Variants of a minibinder against a DUF7226 domain-containing protein

The target is a DUF7226 domain-containing protein: MNTLATSDIPQADVLWHVARVPEAIIRGHTTHEAIGAYLGAKGQRQGLYYAQAARVLGLVGEPEADGTVPLTPYGRAFAQYDRSAQSTALRRLLREQEPTRSVLRAIRERGGIDYNGIAGVLRRLAPLAESTARRRAHTAAAWLIAAGLAAWRDGKLVAVSAPSERMGWAVVRRRMDSAAR

The starting minibinder is: SEKIDPEKLSDEEVFAKLQEFADVVLAGASEKTVEKAAKKAVELGLFDTKDDFYTGILAFLKFKASQ

A model of the two together, with the target as the first chain:
């Protein structure tokens, strides 16, 4: 049984353009068309894809009735970070959130996977046609590579060493995890 | 500016401290303001490193959104 909608599987290839969606909104570019123009993305639908990808990452909400893409508090905080802090945040986010969490899990379990393997992971998560899943497998791979979590080796996407959770704030994290349940 | 021991704080006190820093980040006028907040939180002992602060504040905001 699929746990995600097709719109929850990103198709915006350039992770660092997705990361600039909150910046676009702060600067007044709040519709799909305006966001796409801000990013310099070619194609009528590219602003939609980047806003949907930003929503998958929790940076923005669903468009309002007037077409305005709202910034979440999470997205506003993210936009205030410098690039190094944003890179750190993205690596953690991709490890913990679908669909990249499941792709990374499959990579570790199999010692690496190719595009067909990634597409298979995506099709277990969401009701994608095979051709759509193969296309979005490229997006998933591109995101993991851009975040420094994976790399191509011998025709397979393999995991790069990821930082473990920091011990020094573990007390604070335990309290948040406990309260969430 | 004294160091704190997070183990000695109640859950309410920890969340209040996290909210204070989150509010500084959300109101931030510049990357410098956010970096200063990160350094202060590390000096206070709430986080070990600036990277822990950056990810921890985002995790806290996601946690608040889920409540």
């Amino acid at each position: 049984m699929n746990t995600l909608a097709t719109s929850d599987i990103p198709q915006a290839d350039v992770l660092w353009h997705v990361a600039r969606v909150p910046e676009a909104i702060i600067r007044g570019h709040t519709t799909h068309e305006a966001i796409g123009a801000y990013l310099g993305a070619k194609g009528q639908r590219q602003g939609l894809y980047y806003a949907q990808a930003a929503r998958v990452l929790g940076l923005v909400g669903e468009p309002e009735a007037d077409g305005t893409v709202p910034l979440t508090p999470y997205g506003r905080a993210f936009a205030q970070y410098d690039r190094s802090a944003q890179s750190t945040a993205l690596r953690r986010l991709l490890r913990e959130q679908e669909p990249t969490r499941s792709v990374l899990r499959a990579i570790r379990e199999r010692g690496g996977i190719d595009y067909n393997g990634i597409a298979g992971v995506l099709r277990r998560l969401a009701p994608l046609a095979e051709s759509t899943a193969r296309r979005r497998a490229h997006t998933a791979a591109a995101w993991l590579i851009a975040a420094g979590l994976a790399a191509w080796r011998d025709g397979k996407l393999v995991a790069v060493s990821a930082p473990s959770e920091r011990m020094g704030w573990a007390v604070v994290r335990r309290r948040m995890d406990s309260a969430a349940r | 500016s004294e160091k704190i021991d997070p183990e000695k704080l109640s859950d309410e006190e920890v969340f209040a401290k996290l909210q204070e820093f989150a509010d500084v980040v959300l109101a931030g006028a510049s990357e410098k303001t956010v970096e200063k907040a990160a350094k202060k939180a590390v000096e206070l002992g709430l986080f070990d490193t600036k990277d822990d602060f950056y990810t921890g504040i985002l995790a806290f905001l996601k946690f608040k959104a889920s409540q």

Every structure and outcome here is computed rather than measured, so each statement about binding is a prediction drawn from a modeled interface.

Computationally, the binder carrying Phe47Leu binds less well than the starting design. Binder Phe47 sits in a loop and rests against target Trp169, whereas the mutant cannot be placed on the target with confidence. Leucine is still hydrophobic, but it probably cannot replace the broad surface one aromatic ring offers another. The start remains the current lead, the design on which the next swap is made.

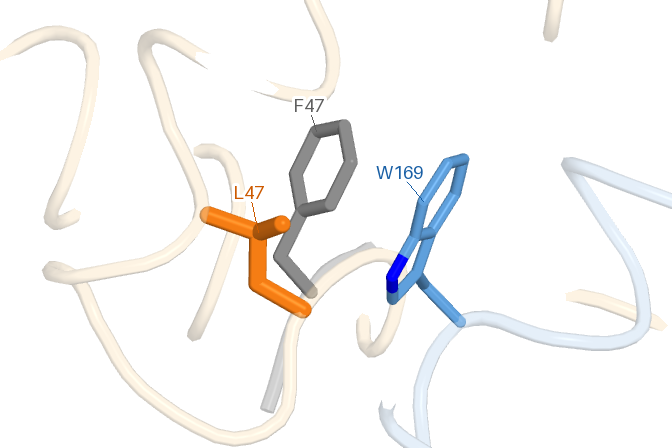
Phe47Leu overlaid on the earlier pose near target Trp169, with the old side chain gray, the new one orange and the target's residues blue. The close-ups each come from a single predicted structure, whose polar contacts are dashed; some don't hold up in repeat predictions, and the text doesn't count them.

Leu9Tyr is likely detrimental to binding relative to the current lead. Binder Leu9, also in a loop, hydrogen-bonds to target Arg175 through its backbone, and the mutant has no reliable bound model. Tyrosine has the same backbone atoms, so any harm may be indirect, with the larger ring disturbing the loop's shape. The swap is dropped.

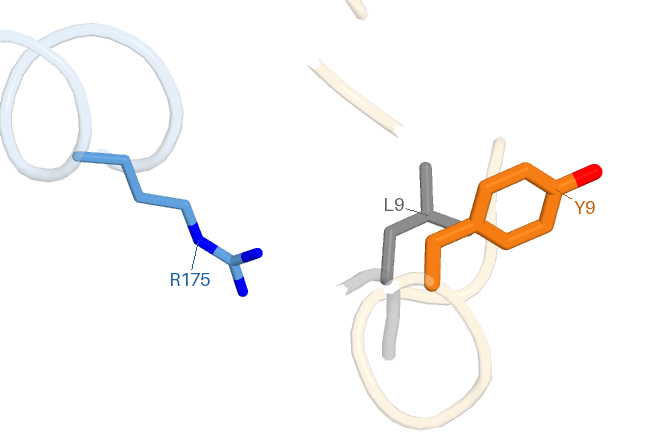
Leu9Tyr overlaid on the earlier pose, with target Arg175.

The Asp51Phe mutant shows essentially unchanged predicted binding. In the binder's third helix, Asp51 lies against target Thr88, and phenylalanine reaches both Thr88 and Ser84. Elsewhere, binder Leu61 gains contact with target Pro73 and Tyr74, while binder Val14 loses it with Arg175. These changes may offset one another, and the current lead stays.

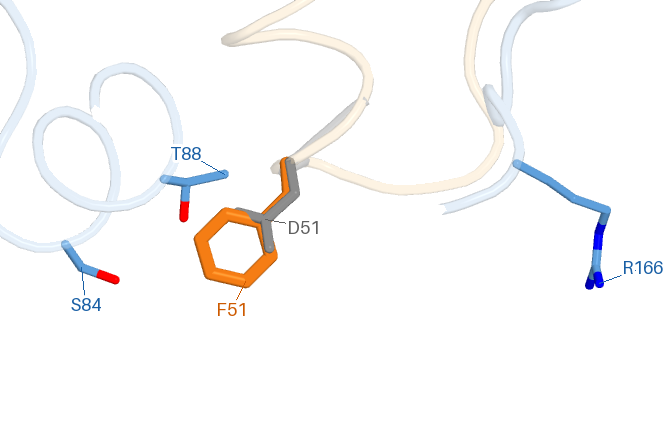
Asp51Phe with target Ser84, Thr88 and Arg166.

Following Asp48Asn, the complex shows improved predicted binding. This binder loop residue touches target Gly168 both before and after the swap, which removes a negative charge while keeping nearly the same shape. A hydrogen bond appears nearby, between binder Asp51 and target Thr88, and may account for the gain. This mutant becomes the current lead.

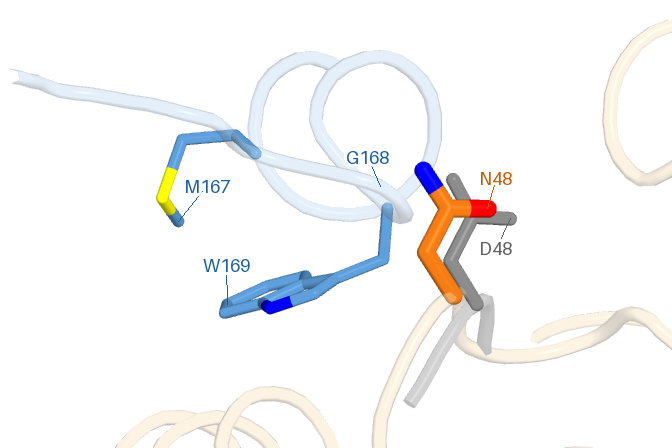
Asp48Asn with target Met167, Gly168 and Trp169.

The binder carrying Phe15Arg/Leu61Val/Lys62Tyr is computed to bind far less well than the current lead. Phe15, in the binder's first helix, lies across target Arg175, Met176 and Ala179. In the third helix, Leu61 grazes target Pro73, Tyr74 and Ala77, and Lys62 leans on Tyr74. The mutant yields no dependable complex. Putting a positive charge beside Arg175 is a plausible problem, but the three swaps cannot be judged separately, and none is kept.

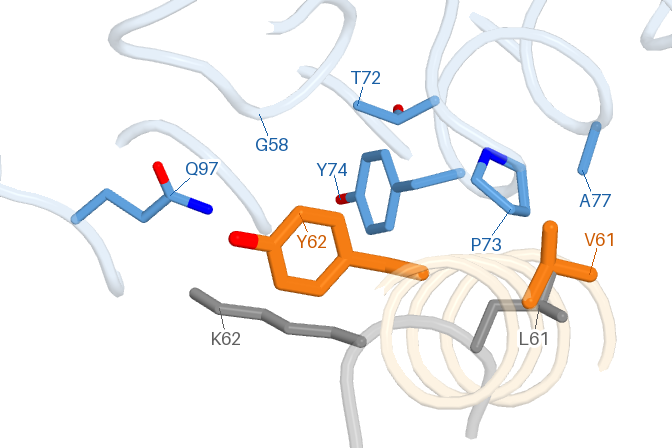
Lys62Tyr and Leu61Val overlaid on the earlier pose, with target residues including Pro73, Tyr74, Ala77 and Gln97.

Gly28Ala is predicted to be strongly detrimental to binding. Binder Gly28 lies in a loop and only brushes target Gln80, and with alanine the binder's placement becomes uncertain. Glycine permits backbone shapes that other residues resist, but its slight contact does not explain so large a loss. The current lead is unchanged.

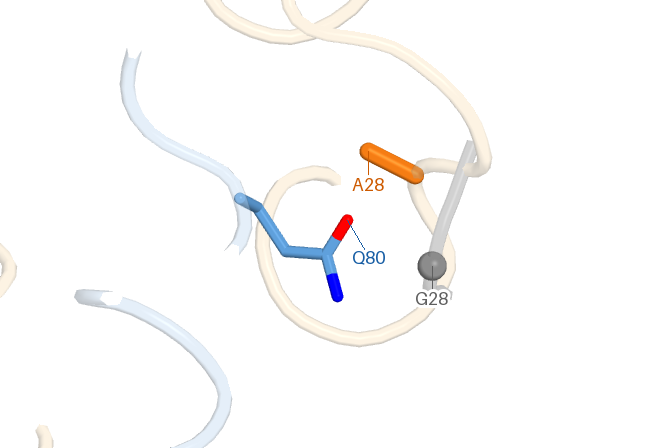
Gly28Ala overlaid on the earlier pose, with target Gln80.

The Lys62Ala mutant shows much poorer predicted binding. Binder Lys62 lays its long side chain against target Tyr74, and shortening it leaves no convincing bound arrangement. Reduced contact with the ring could matter in this version of the binder, though that is only an inference. The mutant is set aside.

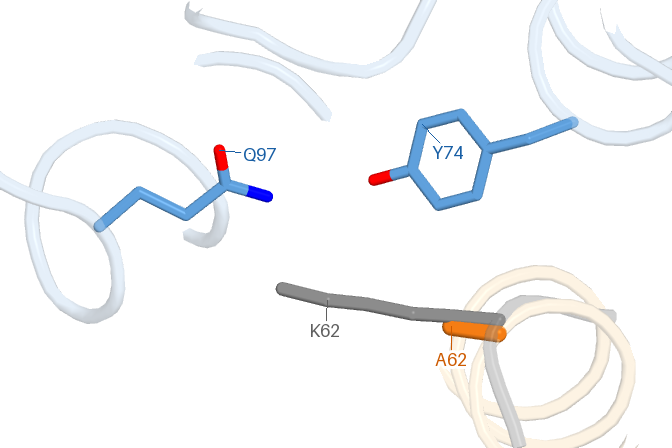
Lys62Ala overlaid on the earlier pose, with target Tyr74 and Gln97.

Following Glu7Leu, modeled binding is severely impaired. Binder Glu7, in a loop, touches target Val171, forms a salt bridge with Arg174 and hydrogen-bonds to Arg175 through its backbone. The mutant's contacts cannot be assigned reliably. Leucine cannot pair with a charge, so it probably suits this arginine-rich stretch poorly, and Glu7 stays.

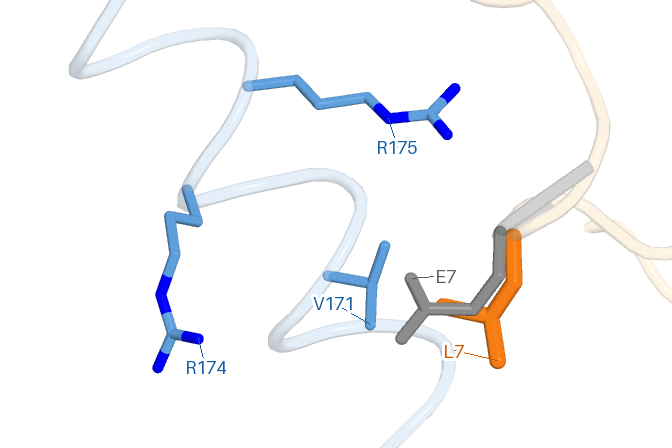
Glu7Leu with target Val171, Arg174 and Arg175.

Computationally, the binder carrying Leu9Trp compares very unfavorably with the current lead. Binder Leu9 makes its backbone hydrogen bond to target Arg175, while the mutant gives no trustworthy complex. Tyrosine and tryptophan both lose here, suggesting that this loop has trouble holding a bulky ring while presenting its backbone to the arginine. Leucine is retained.

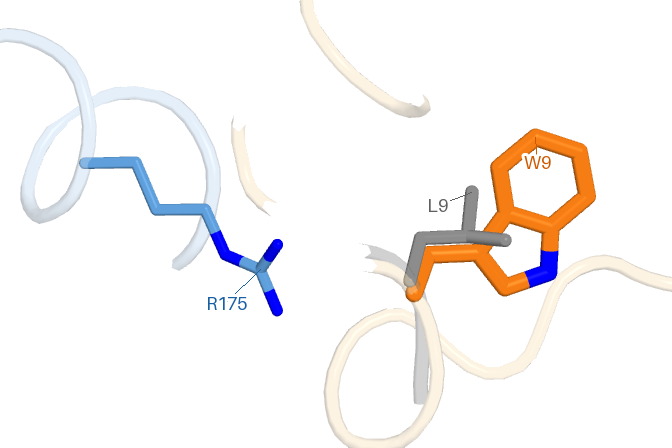
Leu9Trp with target Arg175.

Gly28Ala/Glu31Phe/Lys62Ala is likely beneficial for binding relative to the current lead. Binder Ala28 still only skims target Gln80, and Ala62 still touches Tyr74. Phe31, in the binder's second helix, meets target Tyr81 and Asp82 as the glutamate did. Binder Leu61 settles against Pro73 and Tyr74, while binder Asp51 loses both its packing and its hydrogen bond with Thr88.

Each alanine swap alone is predicted to be very harmful, which points to Glu31Phe as the source of the gain. It plausibly removes repulsion from Asp82 and gives Tyr81 an aromatic partner. It is not tested alone, however, so the swaps may depend on one another. All three are carried into the current lead.

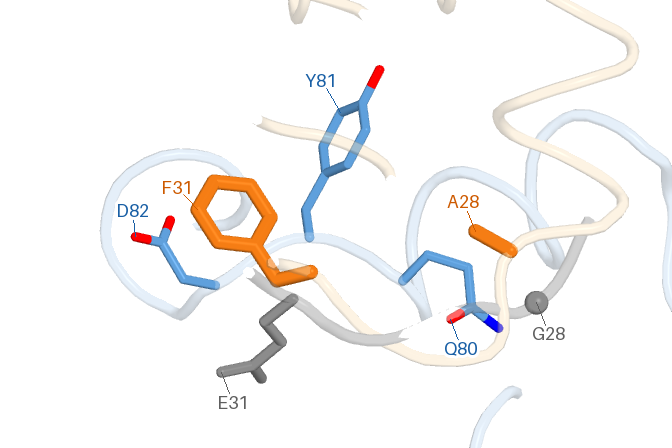
Glu31Phe and Gly28Ala with target Gln80, Tyr81 and Asp82.

The Val34Glu mutant shows far poorer predicted binding. Val34, in the binder's second helix, sits against target Tyr81, and no clear docking emerges with glutamate. The swap probably forces a charge into a hydrophobic contact, where shedding its surrounding water is costly. Valine stays.

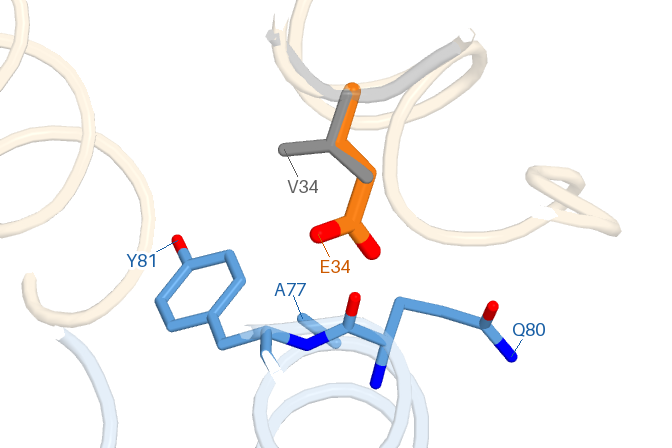
Val34Glu overlaid on the earlier pose, with target Ala77, Gln80 and Tyr81.

Following Leu26Trp, the complex shows greatly impaired predicted binding. Leu26, in the binder's first helix, fits against Pro73, Arg76 and Ala77 on a target helix. The mutant's position is unresolved, but tryptophan may simply be too large for the space between these helices. The swap is discarded.

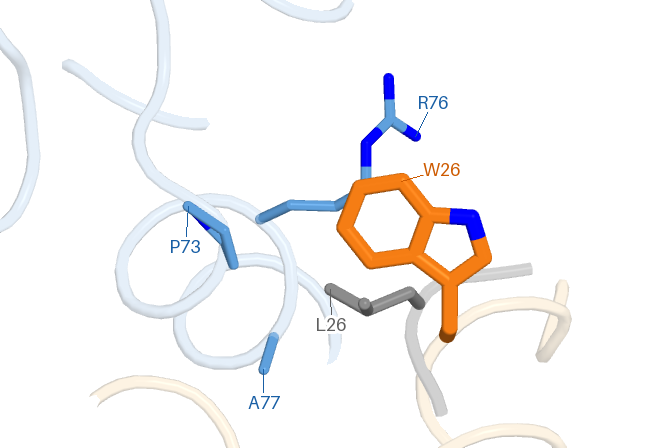
Leu26Trp with target Pro73, Arg76 and Ala77.

The binder carrying Asn48Asp is computed to bind better than the current lead. Binder Asn48 touches target Gly168 and hydrogen-bonds to its backbone, while aspartate keeps the contact without the bond, so the contacts do not explain the gain. This swap undoes the previously favored Asp48Asn, suggesting that the preference here depends on the rest of the binder. Asp48 is carried forward.

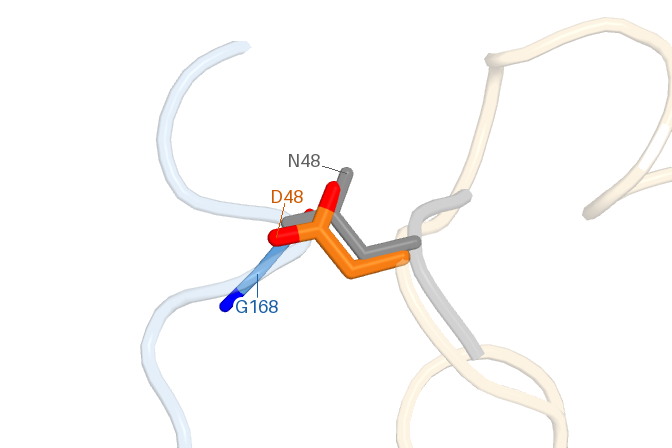
Asn48Asp with target Gly168.

Phe15Trp is likely detrimental to binding. Binder Phe15 spans target Arg175, Met176 and Ala179, but tryptophan keeps only Met176. The salt bridge from binder Glu7 to target Arg174 also disappears, as does the contact of binder Ala59 with target Trp169. The larger ring seems to fit less well and to shift other parts of the interface, so the current lead keeps Phe15.

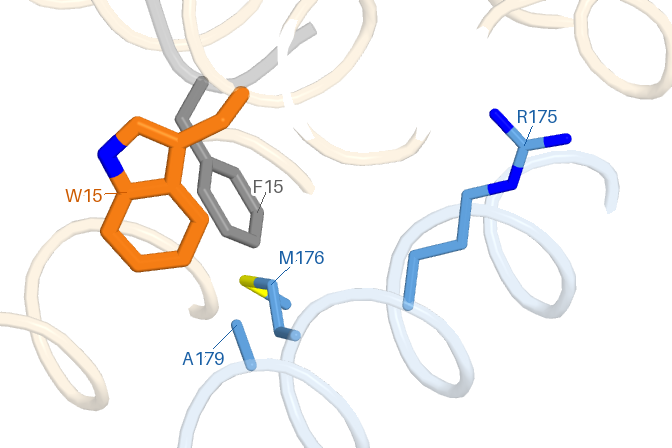
Phe15Trp with target Arg175, Met176 and Ala179.

The Ala62Glu mutant shows better predicted binding. Binder Glu62 preserves alanine's contact with target Tyr74 and adds a salt bridge to Arg92 and a hydrogen bond to Gln97. Target Gln80 also gains a backbone hydrogen bond from binder Ser30 and contact with binder Phe31, while binder Leu26 parts from Ala77 and binder Thr55 from Arg92. Glutamate probably helps by offering Arg92 an opposite charge, which lysine, tyrosine and alanine do not. This mutant becomes the current lead.

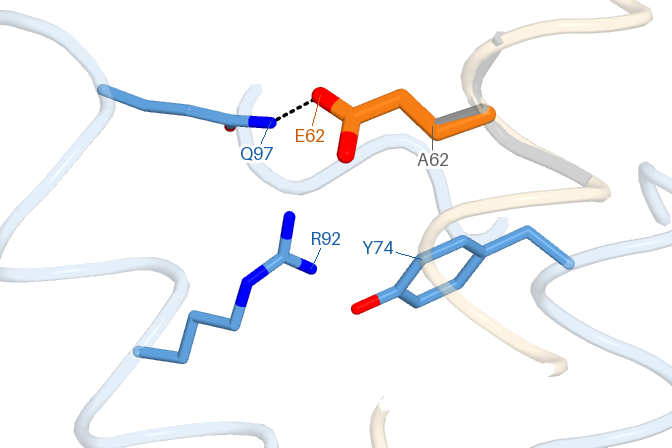
Ala62Glu with target Tyr74, Arg92 and Gln97.

The best design overall differs from the start by Gly28Ala/Glu31Phe/Lys62Glu. It is predicted to bind far better than the start, with a confidently modeled interface.

Its sequence is: SEKIDPEKLSDEEVFAKLQEFADVVLAAASFKTVEKAAKKAVELGLFDTKDDFYTGILAFLEFKASQ

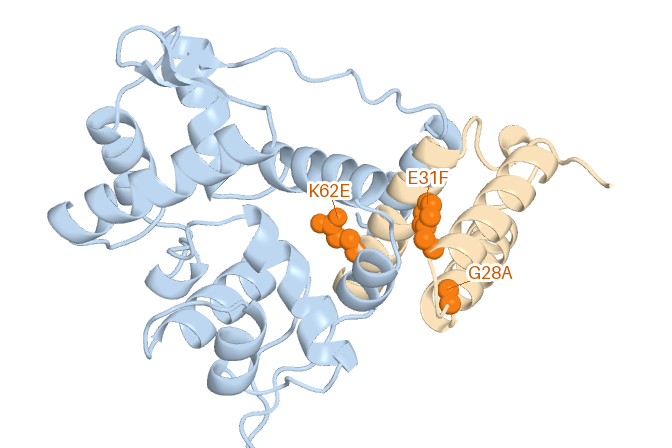
The whole final complex, with the target pale blue, the binder pale orange and the side chains that differ from the start as orange spheres.

The predictions favor a binder that meets the target helix around Arg175 with both polar and hydrophobic groups. The backbones of binder Pro6, Glu7, Leu9 and Ser10 hydrogen-bond to that arginine, and Asp11 pairs with its charge. Glutamate is preferred to leucine at position 7, although its salt bridge is absent from the final model. Binder Val14, Phe15, Leu18, Phe60 and Phe63 cover the neighboring surface of target Val172, Met176 and Ala179, and an aromatic ring at binder position 47 suits target Trp169.

Along target Pro73 to Asp82, the predictions favor aliphatic side chains at binder positions 26 and 34, alongside Tyr54, Leu58 and Leu61. They also favor phenylalanine at 31, at least in the company of Ala28, and glutamate at 62 to reach target Arg92 and Gln97. The choice between aspartate and asparagine at binder position 48 appears to depend on context.

On the binder, the predictions argue against large rings at 9, tryptophan at 15 or 26, leucine at 47, a negative charge at 34, and alanine introduced alone at 28 or 62. On this target, matching local shape and charge appears to count for more than adding bulk.